Minibinder design against bacterial pyridoxamine 5'-phosphate oxidase

Target sequence: MGVATMTRAEREAFLAETRYGVLSVAREGRGPVSVPIWHRWDAEHGELRFTSGLYSKKGKALVAAGRASYTVHDPDLGRGRYVMVEGPVTYDEDFDIDVELIGVGKRYQGDERGEAYVRSTYMDGDKVLYHIVLWRIAAETWLSFDTAKLG

Starting binder, 66 residues: KTLAELVKILETTKDGKELKPTLQELTDYDDEGLAKISDKVIAKIIKNMIKNGHENLIEPFMEIVQ

The site on the oxidase comprised strand residue Ser52, a loop and helix running from Tyr55 to Lys60, and a second helix and loop running from Tyr117 to His131. The binder faced it with helices 2, 3 and 5. All structures and outcomes here are model predictions, and experiments might show something different. Each candidate was made from the best design so far, called the current lead, and compared with it.

1. Asp31Gly+Glu63Leu replaced two binder acids: Asp31 in helix 3, salt-bridged to target Lys60, and Glu63 in helix 5, salt-bridged to target Lys58. Under this variant, interaction with the target was predicted to be strongly disfavoured. No reliable bound arrangement emerged. Losing both charge pairs was the likely cause, though the swaps could not be judged separately.

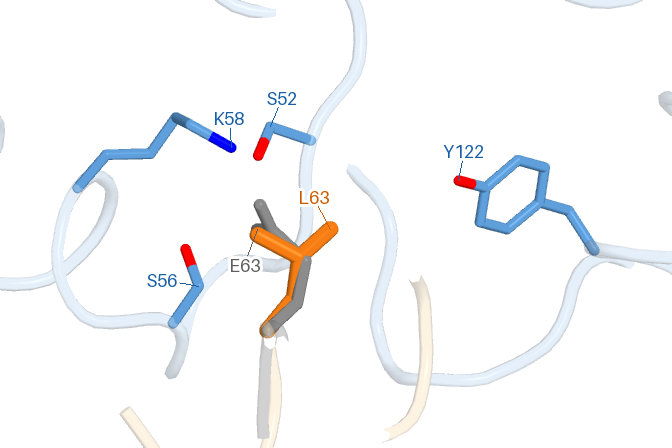
Glu63Leu near target Ser52, Ser56, Lys58 and Tyr122, with the old side chain gray, the new one orange and target residues blue. Only one of the repeated predictions is pictured each time, with dashes for its possible hydrogen bonds; the description keeps to bonds found in a majority of the models.

2. Gln66Arg changed the binder's last residue, which only grazed target Lys57. Versus the current lead, it was predicted to bind about equally well and was not kept. Arginine also just brushed Lys57, probably too loosely for its positive charge to matter.

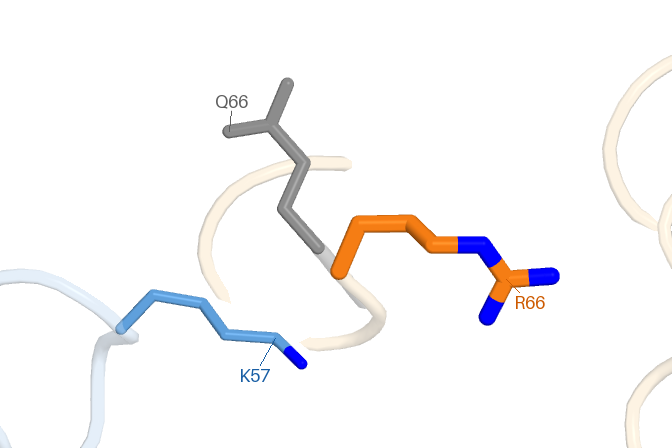
Gln66Arg beside target Lys57.

3. Pro60Phe altered a helix 5 proline that nestled against target Thr121, Tyr122 and Tyr130. Relative to the current lead, predicted affinity fell sharply. The binder could no longer be placed with confidence, which suggested that a phenyl ring was too large for the space the compact proline had filled.

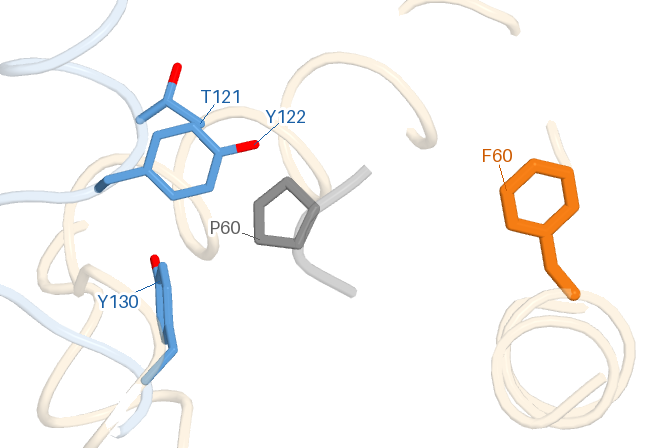
Pro60Phe overlaid on the current lead's pose, with target Thr121, Tyr122 and Tyr130.

4. Lys17Arg+Lys40Glu changed binder residues in helices 2 and 4, neither in lasting contact with the target. With these swaps, the modelled interaction was essentially unaffected, and the lead stayed. Neither new side chain engaged the target, which probably explained why even a charge reversal at position 40 was tolerated.

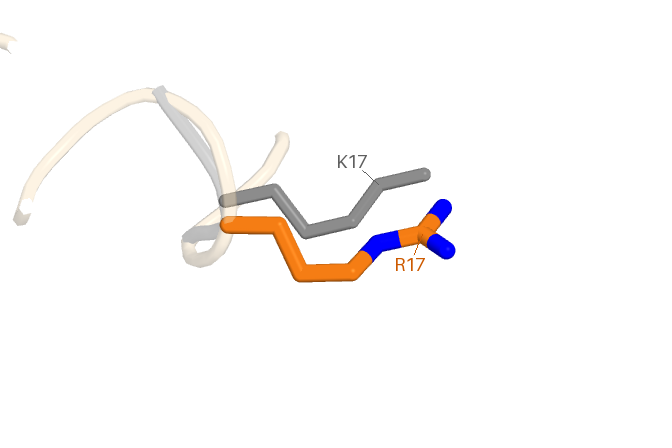
Lys17Arg, with no target residue near enough to draw.

5. Gln66Trp returned to the binder's terminal glutamine and its slight contact with target Lys57. This candidate was predicted to bind worse than the current lead. It formed a backbone hydrogen bond to Lys57, so the contacts did not explain the decline.

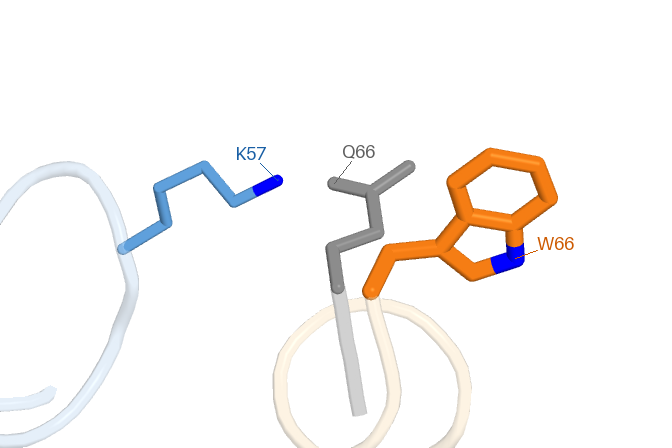
Gln66Trp beside target Lys57.

6. Asn56Pro+Glu63Arg made two swaps in binder helix 5, where Asn56 hydrogen-bonded to target Ser120 and Thr121, and Glu63 paired with target Lys58. Computed affinity was greatly lowered, and no dependable complex was obtained. Either swap might have been responsible: proline cannot donate hydrogen bonds and can distort a helix, while arginine would bring positive charge toward a lysine.

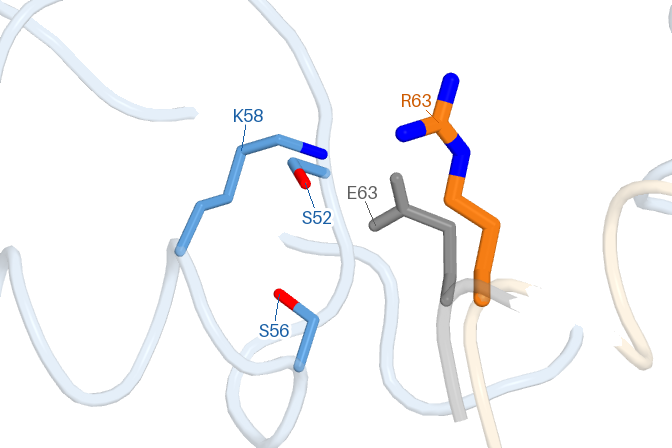
Glu63Arg near target Ser52, Ser56 and Lys58.

7. Glu63Lys, on its own, reversed the charge of the binder's partner for target Lys58. Interaction was predicted to be disfavoured. The new lysine hydrogen-bonded to target Tyr122 but sat close to the like charge of Lys58, and binder Asn56 lost its bond to target Thr121. Trading attraction for repulsion apparently cost more than the new bond returned.

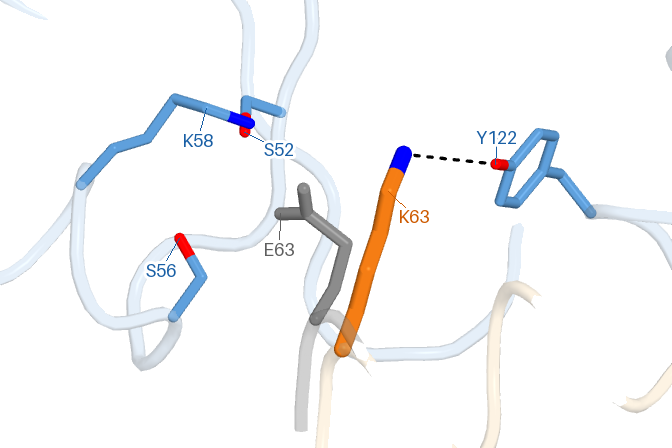
Glu63Lys among target Ser52, Ser56, Lys58 and Tyr122.

8. Gln24Lys replaced a helix 2 glutamine that hydrogen-bonded to the backbone of target Tyr130. Versus the current lead, it was expected to bind far worse. Its placement on the target became uncertain. A long, flexible side chain ending in a charge was probably a poor substitute for a neutral amide against this stretch of backbone.

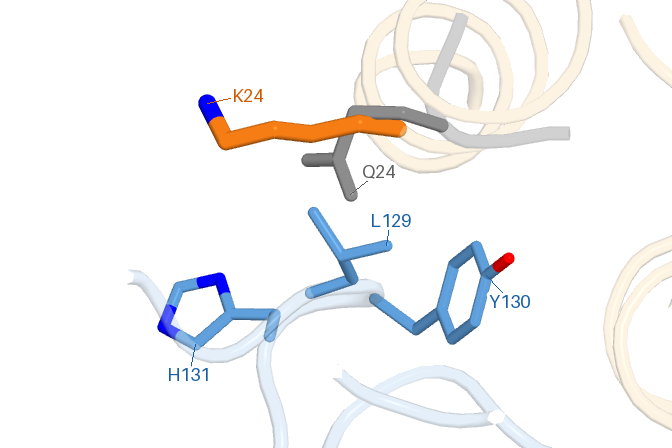
Gln24Lys near target Leu129, Tyr130 and His131.

9. Pro60Trp put the largest side chain where the binder's proline met target Thr121, Tyr122 and Tyr130. Predicted affinity dropped steeply, and no well-defined binding mode remained. Together with the phenylalanine result, this pointed to a tight space with no room for an aromatic ring.

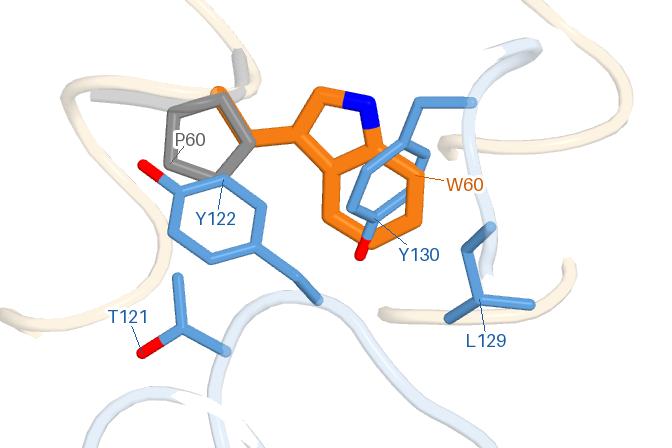
Pro60Trp overlaid on the current lead's pose, with target Thr121, Tyr122, Leu129 and Tyr130.

10. Gly33Asp added an acid to binder helix 3, at a glycine that made no sustained contact with the target. The predicted interaction was practically unaffected, and the swap was not carried forward. The aspartate also stayed clear of the target, so its charge presumably had nothing there to pair with.

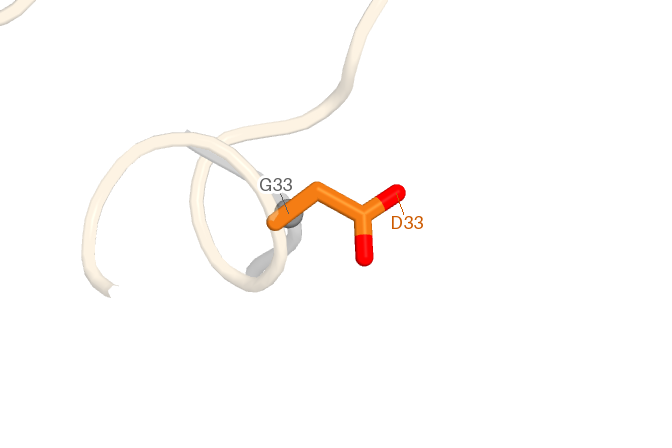
Gly33Asp, with no target residue in drawing range.

11. Leu23Ile+Glu59Asn changed binder Leu23, which lay against target Tyr130, and Glu59, which hydrogen-bonded to target Tyr117. The pair was modelled as binding about as well as the current lead, which stayed. Isoleucine kept the Tyr130 contact, binder Gln24 also settled against that residue, and Asn59 bonded to target Tyr122 instead. One hydrophobic side chain and one tyrosine hydrogen bond seemed to have been exchanged for equivalents.

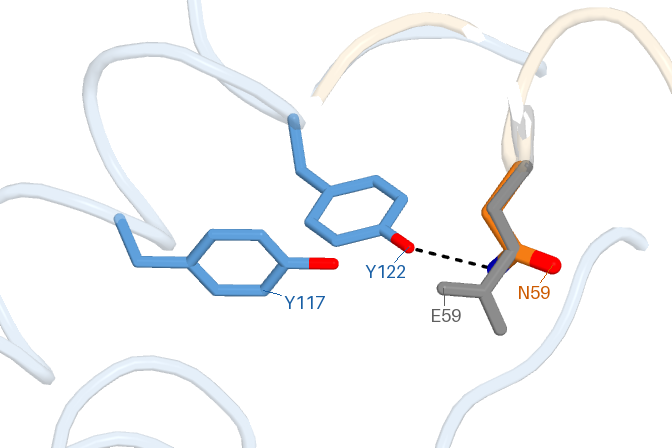
Glu59Asn with target Tyr117 and Tyr122.

12. Leu23Glu+Asp31Arg swapped the binder leucine resting on target Tyr130 and the aspartate paired with target Lys60. Computed affinity was much lower, with no trustworthy docked structure. A carboxylate would suit an aromatic surface poorly, and arginine would be expected to repel Lys60, but the share of each was unknown.

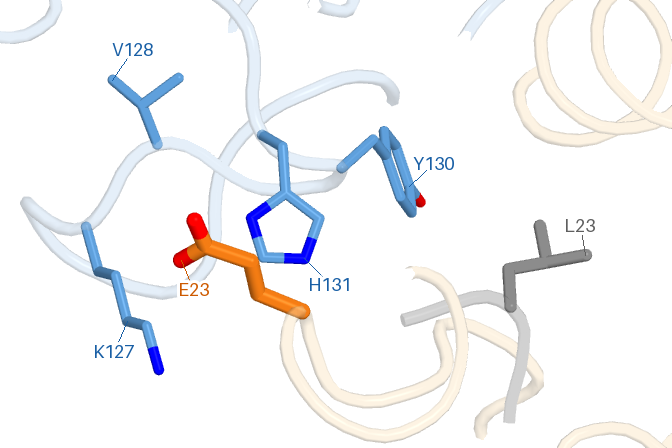
Leu23Glu overlaid on the current lead's pose, with target Lys127, Val128, Tyr130 and His131.

13. Pro60Thr+Glu63Asp altered the binder proline touching target Thr121, Tyr122 and Tyr130, and shortened the acid paired with target Lys58. Under this variant, interaction was predicted to be disfavoured. Asp63 kept the salt bridge, but Thr60 reached only Tyr130. Binder Glu59 lost its bond to target Tyr117, while Gln24 gained contact with Tyr130. Poorer filling of the proline's niche was a plausible cause, although the shorter acid may have contributed.

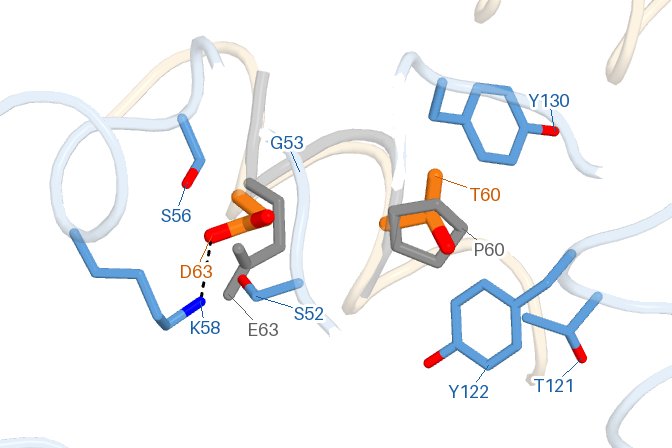
Pro60Thr+Glu63Asp with target Lys58, Thr121, Tyr122, Tyr130 and neighbouring residues.

14. Glu63Phe exchanged the binder acid facing target Lys58 for an aromatic ring. It was predicted to bind much worse than the current lead, and the model found no convincing position for it. Phenylalanine could not form the salt bridge, and its bulk probably suited this polar corner badly.

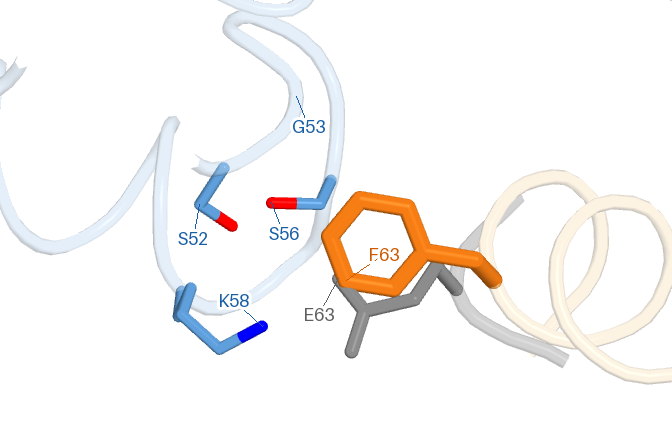
Glu63Phe near target Ser52, Gly53, Ser56 and Lys58.

15. Leu23Val+Asp28Asn changed two helix 2 residues, the leucine against target Tyr130 and an aspartate that skimmed target His131. Modelled affinity was lowered. Both new residues kept those contacts. Binder Gln24 gained contact with target Tyr130, and Asn56 leaned on target Ser120 but lost its bond to Thr121. Valine may have covered Tyr130 less well than leucine or isoleucine, though the lost charge at position 28 could not be ruled out.

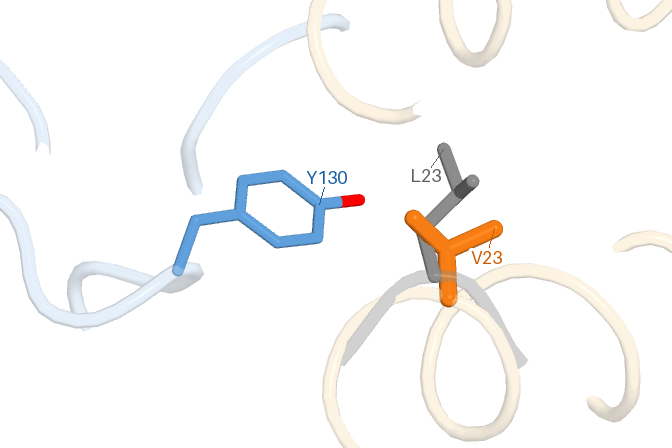
Leu23Val against target Tyr130.

16. Asn56Ser+Pro60Trp shortened the binder residue that bonded to target Ser120 and Thr121, and enlarged the one meeting target Thr121, Tyr122 and Tyr130. Interaction was predicted to be heavily disfavoured, and the bound geometry was unresolved. Pro60Trp had done the same alone, so this showed little about serine except that it offered no rescue.

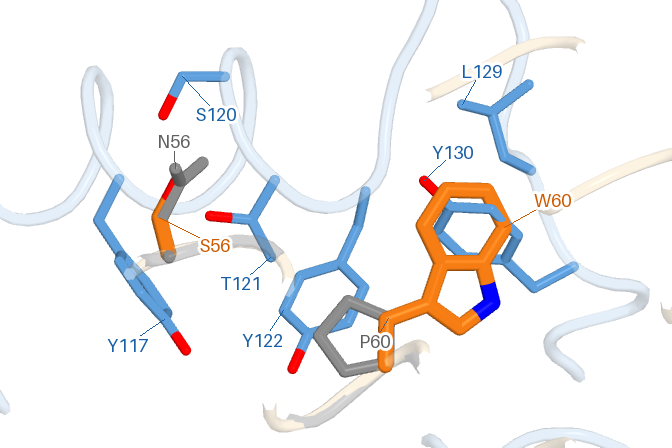
Asn56Ser+Pro60Trp overlaid on the current lead's pose, with target Tyr117, Ser120, Thr121, Tyr122, Leu129 and Tyr130.

17. Gln24His+Asn56His replaced two binder amides, one bonded to the backbone of target Tyr130 and the other to target Ser120 and Thr121. The pair was predicted to bind better and became the current lead. His24 kept the backbone bond and added close contact with target Leu129 and Tyr130. His56 rested against Ser120 and Thr121 without the former hydrogen bonds. The flat rings probably covered more surface, with His24 still serving as a polar partner where lysine apparently could not. Neither swap was tested alone.

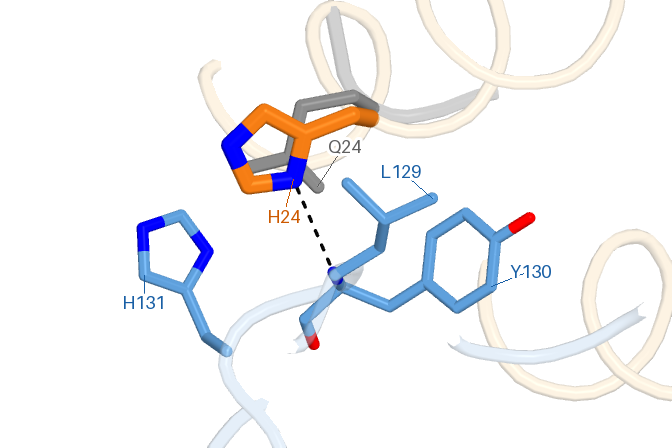
Gln24His with target Leu129, Tyr130 and His131.

18. Pro21Leu changed a proline in binder helix 2 that had no regular contact with the target. Predicted affinity was greatly raised, and the swap joined both histidines in the current lead. Leu21 lay against target Asp124, and binder Lys17 formed a salt bridge to the same residue, while binder Lys20 stopped pressing against target Ser120. Leucine probably extended the interface, and removing the proline may also have made the helix more regular.

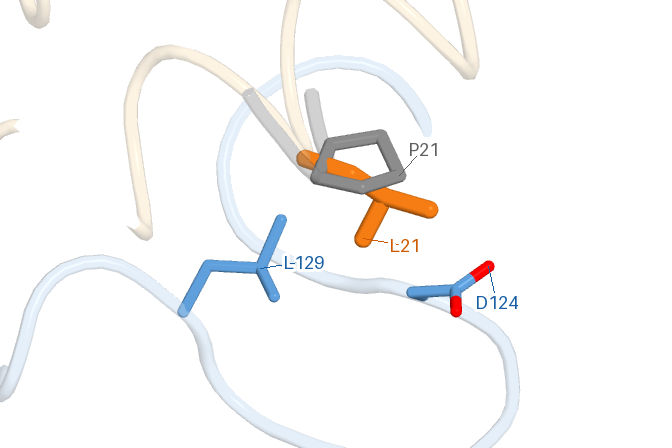
Pro21Leu with target Asp124 and Leu129.

19. Lys17Ile replaced the binder lysine now salt-bridged to target Asp124. The modelled interaction was about unchanged, so Lys17 was retained. Isoleucine did not engage the target, but binder Leu21 gained contact with target Leu129, and His56 with target Tyr117. Either the salt bridge contributed little or these contacts made up for it.

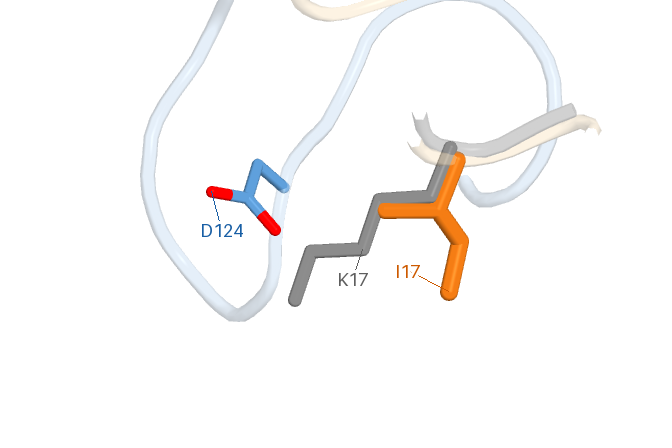
Lys17Ile near target Asp124.

The best design overall was candidate 18, carrying Pro21Leu+Gln24His+Asn56His. It was predicted to bind far better than the starting binder, with a confidently modelled interface.

Final sequence: KTLAELVKILETTKDGKELKLTLHELTDYDDEGLAKISDKVIAKIIKNMIKNGHEHLIEPFMEIVQ

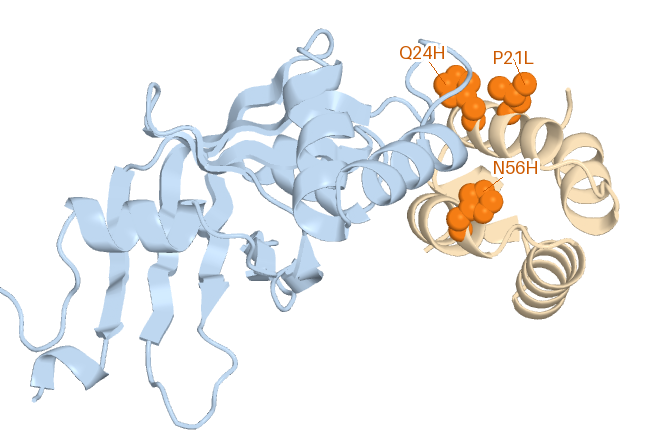
The final complex, with the target pale blue, the binder pale orange and side chains that differ from the start shown as orange spheres.

Overall, the predictions favoured a binder that covered the target's Ser120 to His131 stretch with two helices and set acids against its nearby lysines. On binder helix 2, they favoured leucine at 21 beside target Asp124, leucine or isoleucine at 23 against target Tyr130, and histidine at 24, which combined surface contact with a backbone hydrogen bond. Binder Lys20 bonded to the backbone of target Arg119, Ser120 and Met123, and binder Thr27 to target His131, but neither was varied.

On helix 5, the preferred arrangement had histidine at 56, tested only with His24, and a compact proline at 60 among target Thr121, Tyr122 and Tyr130. Binder Leu57, also never varied, touched Thr121. Position 59 accepted glutamate or asparagine as a partner for a target tyrosine. Glutamate at 63 was favoured opposite target Lys58, as was aspartate at 31 opposite target Lys60, though the evidence for Asp31 came only from paired swaps.

The predictions argued against aromatic bulk at binder positions 60 and 63, positive charge at 63, lysine at 24 and tryptophan at 66. Less certainly, they also argued against glutamate or valine at 23 and loss of the acid at 31. The swaps tried at 17, 33 and 40 made little predicted difference.